The target is 4-carboxymuconolactone decarboxylase, a bacterial enzyme. The site spans its N-terminal helix and a second patch of helix and loop further along the chain.

Target sequence: MNEKERHELGMQHRRAVLGDAWVDRATGNLNDFNREFQDLITRYAWGEIWSRPGLDRKTRSCMVLATCIALGRWEEFRLHVRGAFNNGLTQDEVKEVILQSAIYAGVPAANTAIHHAQAVISELNPPP

The binder is a nanobody, starting from: EVQLVESGGGLVQAGGSLRLSCVASGITLNDGDMAWYRQPPGNERDWVATIIKKYTVSADSVKGRFTVSRDNAKNTLYLQMNSLEPEDTATYYCWDDSGNIWGQGTLVTVSS

Computed backbone of the complex, before any changes:
């Protein structure tokens, strides 16, 4: 696989995980300052790592959520809660990831994650 | 048991067409990632095309000639190969991401 092919595969994975609207907006924001960094992310995060055999997209999504909770990366966490639903996680499965993270990343971080996940769910679905 | 079984290979003249099928059993194909690879005689396995949800991407060497598609109702991945050339001669393998599983392969031979 050459670098052009890796970028194309990466873009399709990015659309599958983050959604077309997000990717179209990110593409519209490309400029001379950010293009090379965005190309690096597209080739190596999306075209290489997300494209590797061995773990499916759903499992990789759980790992991203847990990592974001542990590091306090809340903008990325909210983005990847949306991505988790695109990857086939249910609301209950997102809840299980946060519960698991409370044990290994700590209750305060998991509490913050609950609030961010609820906000994303409210934007995507009405509350009961 | 999870299995992938390819079929549809054979001998075809240059310029001809073939449709390969890959039937999955033991799993349900949904939005999972699947791909076609090929191994030319005496060479390493090369990527051909990938399907991710509704999105597809193909190697430059086959772009415009090969089309990957999926029928979830039949639990089947397809590779439509048009305008075949002798360099397309290879064993074609189906791959599924969720189980990291390969099929046994189907041989395609393109004569000049």
């Amino acid at each position: 696989m050459n670098e052009k092919e890796r970028h194309e595969l990466g873009m399709q994975h990015r659309r599958a995980v983050l959604g077309d609207a997000w990717v179209d907006r990110a593409t519209g924001n490309l400029n001379d300052f950010n293009r090379e960094f965005q190309d690096l992310i597209t080739r190596y995060a999306w075209g290489e790592i997300w494209s590797r055999p061995g773990l499916d997209r759903k499992t990789r999504s759980c790992m991203v959520l847990a990592t974001c909770i542990a590091l306090g990366r809340w903008e990325e966490f909210r983005l990847h809660v949306r991505g988790a639903f695109n990857n086939g996680l249910t609301q209950d499965e997102v809840k299980e990831v946060i519960l698991q993270s409370a044990i290994y990343a700590g209750v305060p971080a998991a509490n913050t994650a609950i609030h961010h996940a609820q906000a994303v769910i409210s934007e995507l679905n009405p509350p009961p | 048991e999870v299995q992938l079984v390819e079929s549809g290979g054979g001998l075809v003249q240059a310029g001809g067409s073939l449709r390969l099928s890959c039937v999955a059993s033991g799993i349900t194909l949904n939005d999972g990632d699947m791909a076609w690879y090929r191994q030319p005689p005496g060479n390493e396995r090369d990527w051909v095309a990938t399907i991710i949800k509704k999105y597809t991407v193909s190697a430059d060497s086959v772009k415009g000639r090969f089309t990957v598609s999926r029928d979830n109702a039949k639990n089947t991945l397809y590779l439509q190969m048009n305008s075949l050339e002798p360099e397309d001669t290879a064993t074609y393998y189906c791959w599924d991401d969720s189980g990291n599983i390969w099929g046994q392969g189907t041989l395609v031979t393109v004569s000049s």

Every structure here is predicted, and every binding outcome is inferred from those models rather than measured. Numbering runs sequentially along each chain, not by an antibody scheme. Substitutions are always in the nanobody, and the residues they touch are the target's. Each round modifies the current lead, the best design so far.

Round 1. What does A59R do in CDR2, where alanine only grazes target E5?

Prediction: It scores about level with the starting design, which remains the current lead. Arginine also just brushes E5, apparently adding little here.

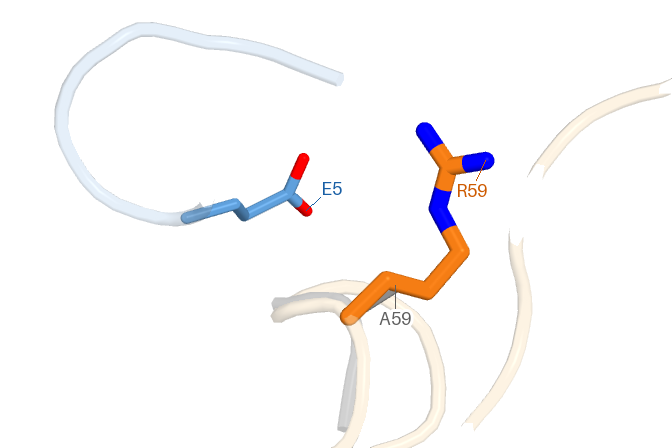
A59R beside target E5, with the old side chain gray, the new one orange and the target's residues blue. Only one of the repeated predictions is pictured each time, with dashes for its possible hydrogen bonds; the text follows the consensus of the predictions, so the two can differ.

Round 2. CDR2 residue Y55 lies against target Q12, R15, A16 and D20, hydrogen bonding to D20. How does Y55E fare?

Prediction: Predicted binding is improved, and Y55E is kept. Glutamate touches only Q12, and nanobody D31 and K53 lose contacts, but framework W47, D60 and W102 gain target L9, N2 and P53, respectively. Removing the ring may let the nanobody settle differently.

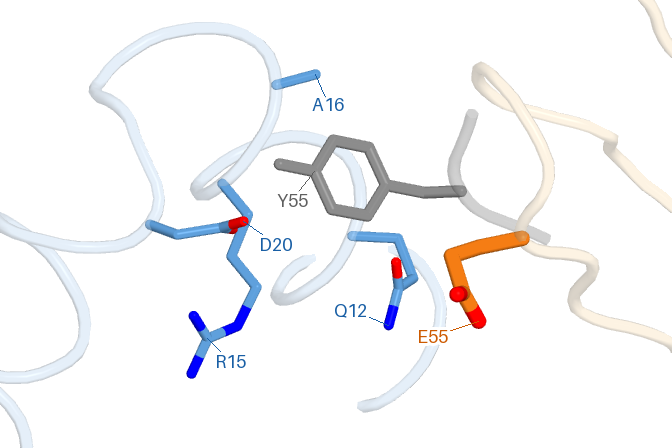
Y55E with target Q12, R15, A16 and D20.

Round 3. V57 in CDR2 rests on target E8, L9 and Q12. D97 in CDR3 touches target D56 and R57, hydrogen bonding to the latter's backbone. What follows from V57Y + D97H?

Prediction: The pair scores far below the current lead. The nanobody cannot be placed reliably, so there are no contacts to interpret, and neither substitution can be blamed alone.

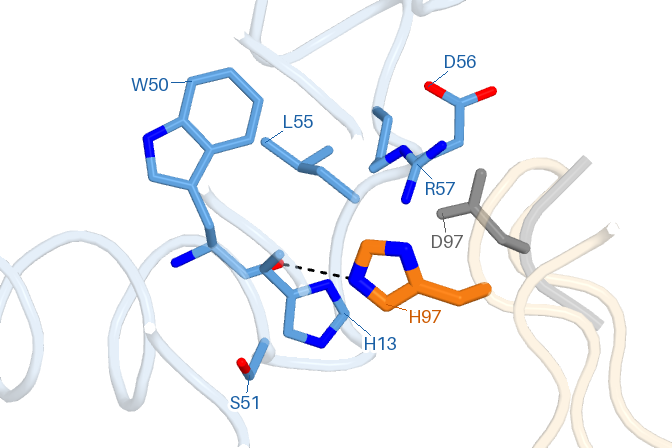
D97H among target H13, W50, S51, L55, D56 and R57.

Round 4. In CDR3, W95 leans on target P53 and hydrogen bonds to its backbone, while D97 holds target D56 and R57. What about W95M + D97E?

Prediction: Predicted binding is greatly reduced. Methionine still meets P53, but glutamate only skims the surface, without the bond to R57, and nanobody W102 leaves P53. Losing both backbone hydrogen bonds may be the cause.

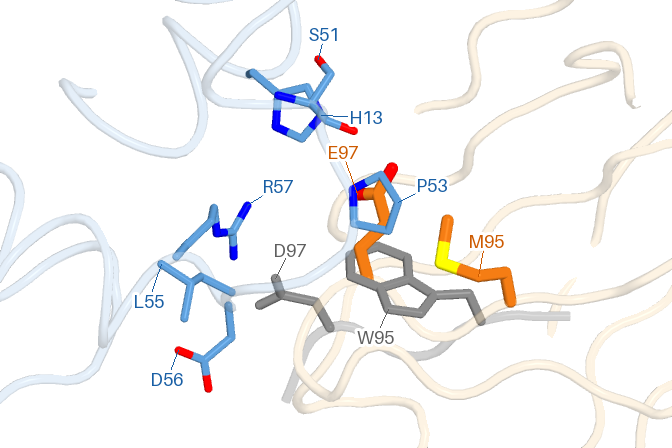
W95M + D97E near target P53, D56 and R57.

Round 5. D33 in CDR1 forms a salt bridge with target R57. What happens with D33W?

Prediction: D33W scores above the current lead and is carried forward. Tryptophan lies against target H13 and R57, nanobody D97 takes up a salt bridge with R57, and I52 reaches target A16. A broad ring probably suits the flat faces of histidine and arginine.

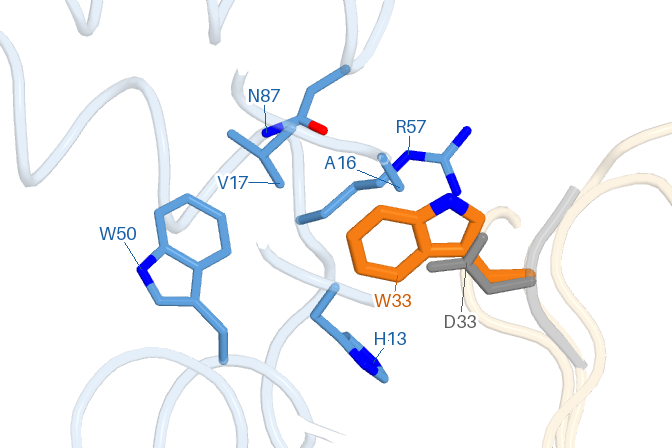
D33W near target H13, A16, V17 and R57.

Round 6. W33 now covers target H13 and R57, and V57 meets target E8, L9 and Q12. How does W33E + V57A compare?

Prediction: It falls far below the current lead. Glutamate hydrogen bonds to H13 and pairs with R57, while alanine keeps E8 and L9 but loses Q12. The polar bonds apparently cannot repay the combined loss of bulk.

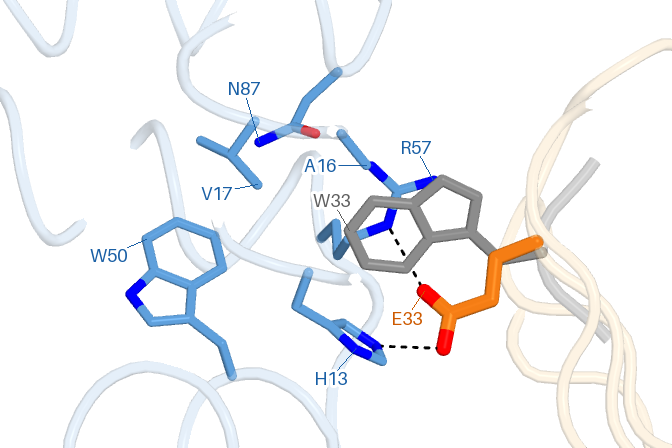
W33E near target H13, A16, V17 and R57.

Round 7. M34 in CDR1 makes no consistent contact with the target. Does M34S matter?

Prediction: Predicted binding is essentially unchanged, and methionine stays. Serine finds no stable partner either, which probably explains the tie.

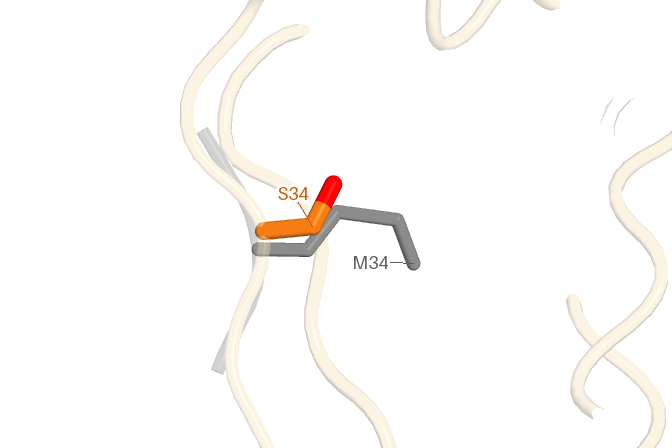
M34S, with no target residue near enough to draw.

Round 8. W33 sits against target H13 and R57, while D97 touches D56 and holds R57 by a salt bridge and a backbone hydrogen bond. What does W33L + D97H do?

Prediction: This variant scores far below the current lead, with no dependable placement on the target. Both designs containing D97H share this fate, which casts suspicion on it, but it is never tested alone.

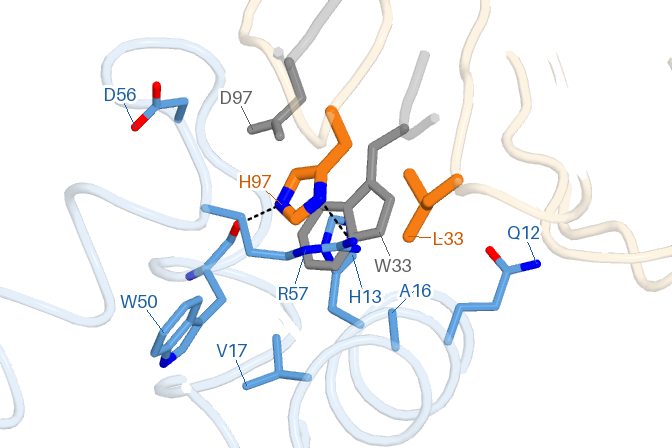
W33L + D97H around target H13, D56 and R57.

Round 9. In CDR2, T50 touches target L9, and A59 scarcely reaches target E5. What comes of T50Q + A59R?

Prediction: Predicted binding is improved, and both substitutions join the current lead. Glutamine keeps L9 and hydrogen bonds to target Q12 and H13, while arginine now forms a salt bridge with E5. Since A59R alone is neutral in an earlier background, glutamine's longer polar reach is the likelier cause, though the two may cooperate.

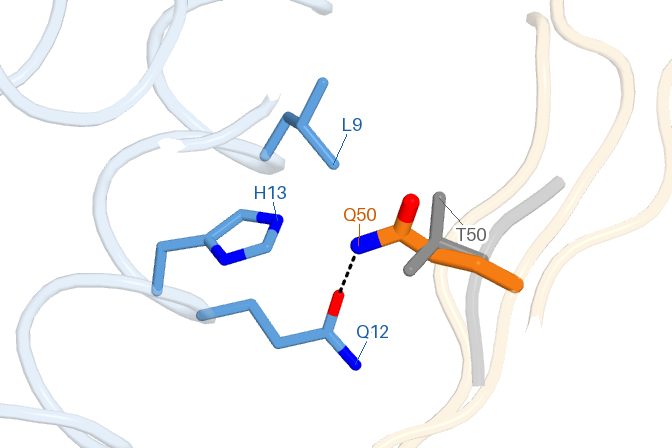
T50Q with target L9, Q12 and H13.

Round 10. I52 in CDR2 nestles against target Q12, H13 and A16. What is the effect of I52V?

Prediction: The variant scores below the current lead. Valine retains only Q12, and nanobody Q50 loses its hydrogen bond to that residue. One carbon fewer seems to loosen the fit along the helix.

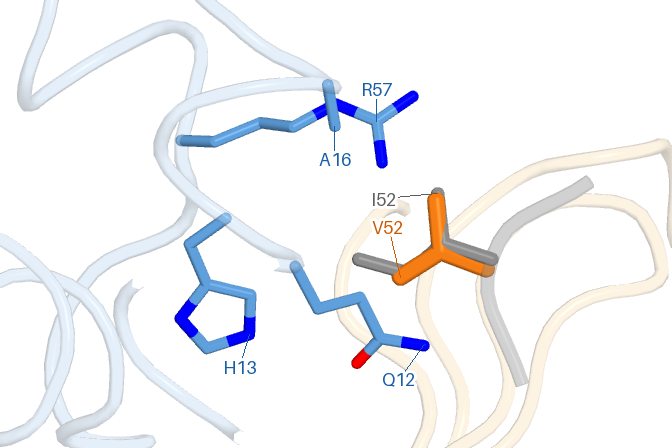
I52V with target Q12, H13, A16 and R57.

Round 11. Neighbouring I51 makes only glancing contact with target Q12. How does I51S fare?

Prediction: Predicted binding is reduced. Serine is just as marginal, and nanobody E55 stops resting against Q12. Direct contacts explain little, although isoleucine may support the shape of CDR2.

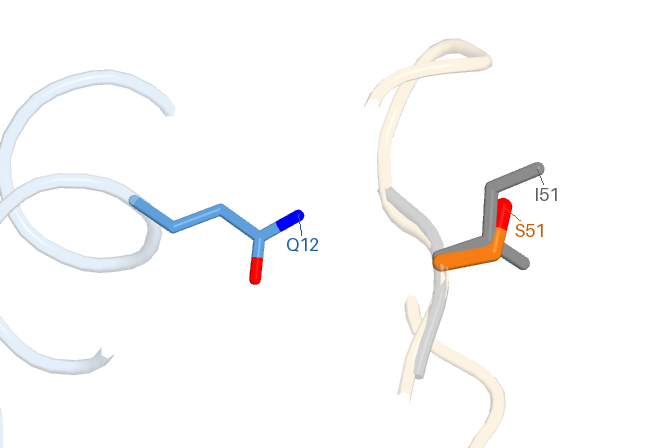
I51S beside target Q12.

Round 12. I51 skims target Q12, while E55 both touches it and makes a backbone hydrogen bond to it. What about I51V + E55P?

Prediction: Together they score below the current lead. Valine remains peripheral, and proline keeps the hydrogen bond but loses the packing. Either substitution could disturb the loop.

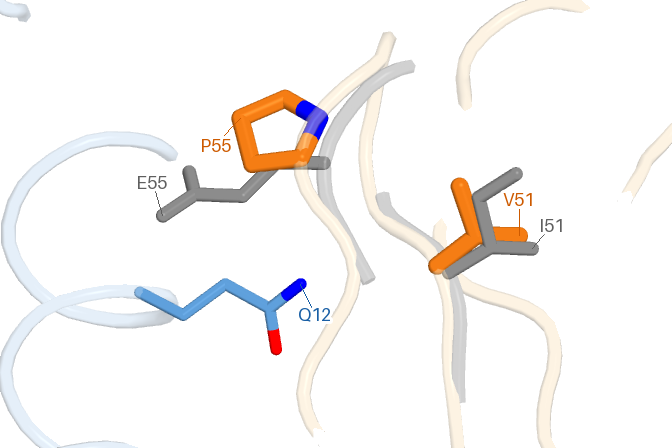
I51V + E55P beside target Q12.

Round 13. V57 now contacts target E8 and Q12. What does V57L change?

Prediction: Predicted binding is about the same, so valine stays. Leucine touches E8 and L9, while nanobody Q50 loses L9, suggesting an even trade.

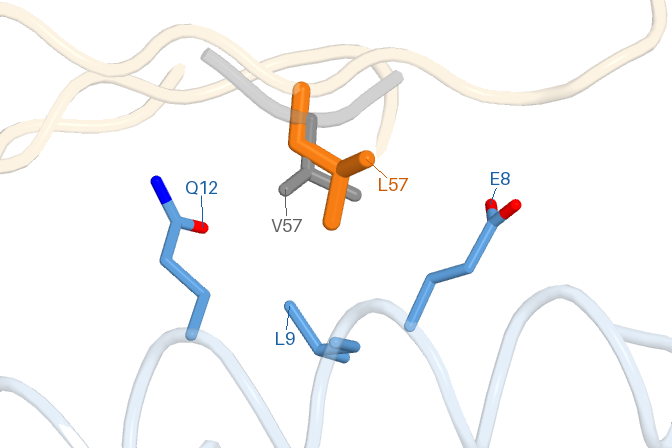
V57L with target E8, L9 and Q12.

Round 14. W33 now spans target H13, S51 and R57. How does W33T compare?

Prediction: It scores below the current lead. Threonine hydrogen bonds to R57 but gives up H13 and S51, probably because it is too small to cover them.

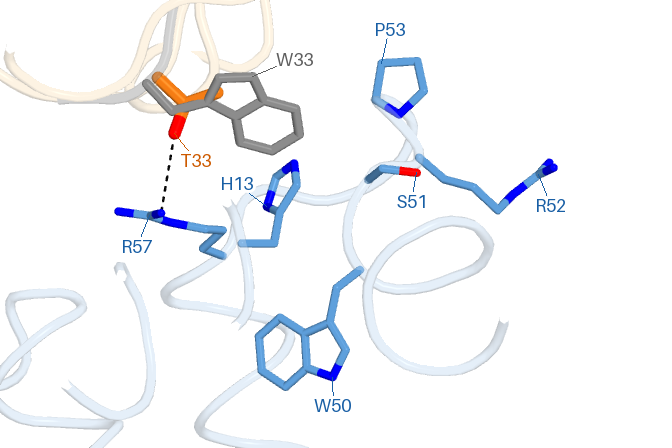
W33T near target H13, S51 and R57.

Round 15. What happens with I52H, where isoleucine meets target Q12, H13 and A16?

Prediction: Predicted binding is reduced. Histidine keeps only A16, and nanobody W33 loses target S51. A flat, polar ring seems to fit less well than a branched hydrocarbon.

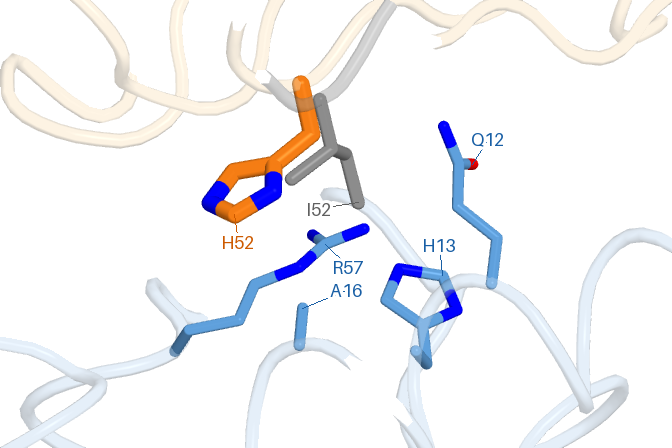
I52H with target Q12, H13, A16 and R57.

Round 16. What does W33E do on its own, replacing the ring that lies on target H13, S51 and R57?

Prediction: The design scores below the current lead. Glutamate touches and hydrogen bonds to H13 and forms a salt bridge with R57, but loses S51. Broad coverage appears to count for more here than charge pairing.

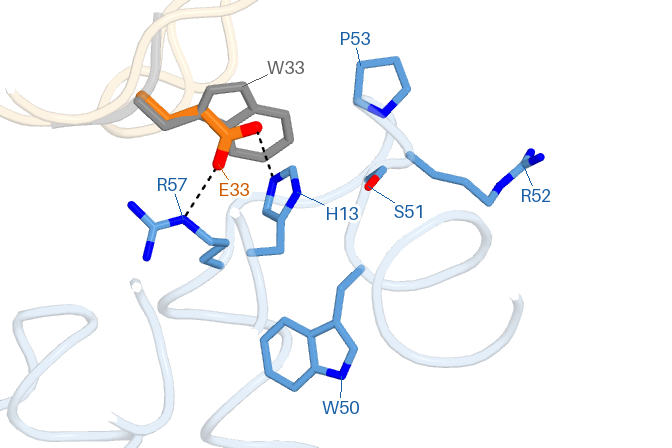
W33E near target H13, S51 and R57.

The best design overall comes from round 9 and carries D33W + T50Q + Y55E + A59R. It scores far above the starting nanobody, and its interface is modelled with confidence.

Final sequence: EVQLVESGGGLVQAGGSLRLSCVASGITLNDGWMAWYRQPPGNERDWVAQIIKKETVSRDSVKGRFTVSRDNAKNTLYLQMNSLEPEDTATYYCWDDSGNIWGQGTLVTVSS

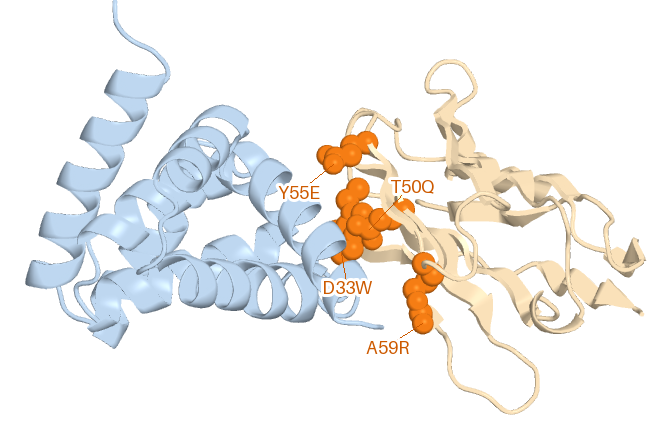
The final complex, with the target pale blue, the nanobody pale orange and the side chains that differ from the start as orange spheres.

The predictions favor a binder that engages both patches of this site. At nanobody position 33, they prefer a large aromatic side chain bridging target H13, S51 and R57. Along the target's N-terminal helix, they favor isoleucine at 52 for close packing, and glutamine at 50 for hydrogen bonds, together with arginine at 59 facing target E5. Glutamate is preferred to tyrosine at 55, while valine and leucine serve about equally at 57. On the second patch, the favored designs keep W95 against target P53 and the short, acidic D97 paired with target R57.

The predictions argue against small or acidic side chains at 33, valine or histidine at 52, and serine at 51, even though that position hardly meets the target. Replacing D97 also looks risky: every design that does so scores far below its parent, although each carries a second substitution.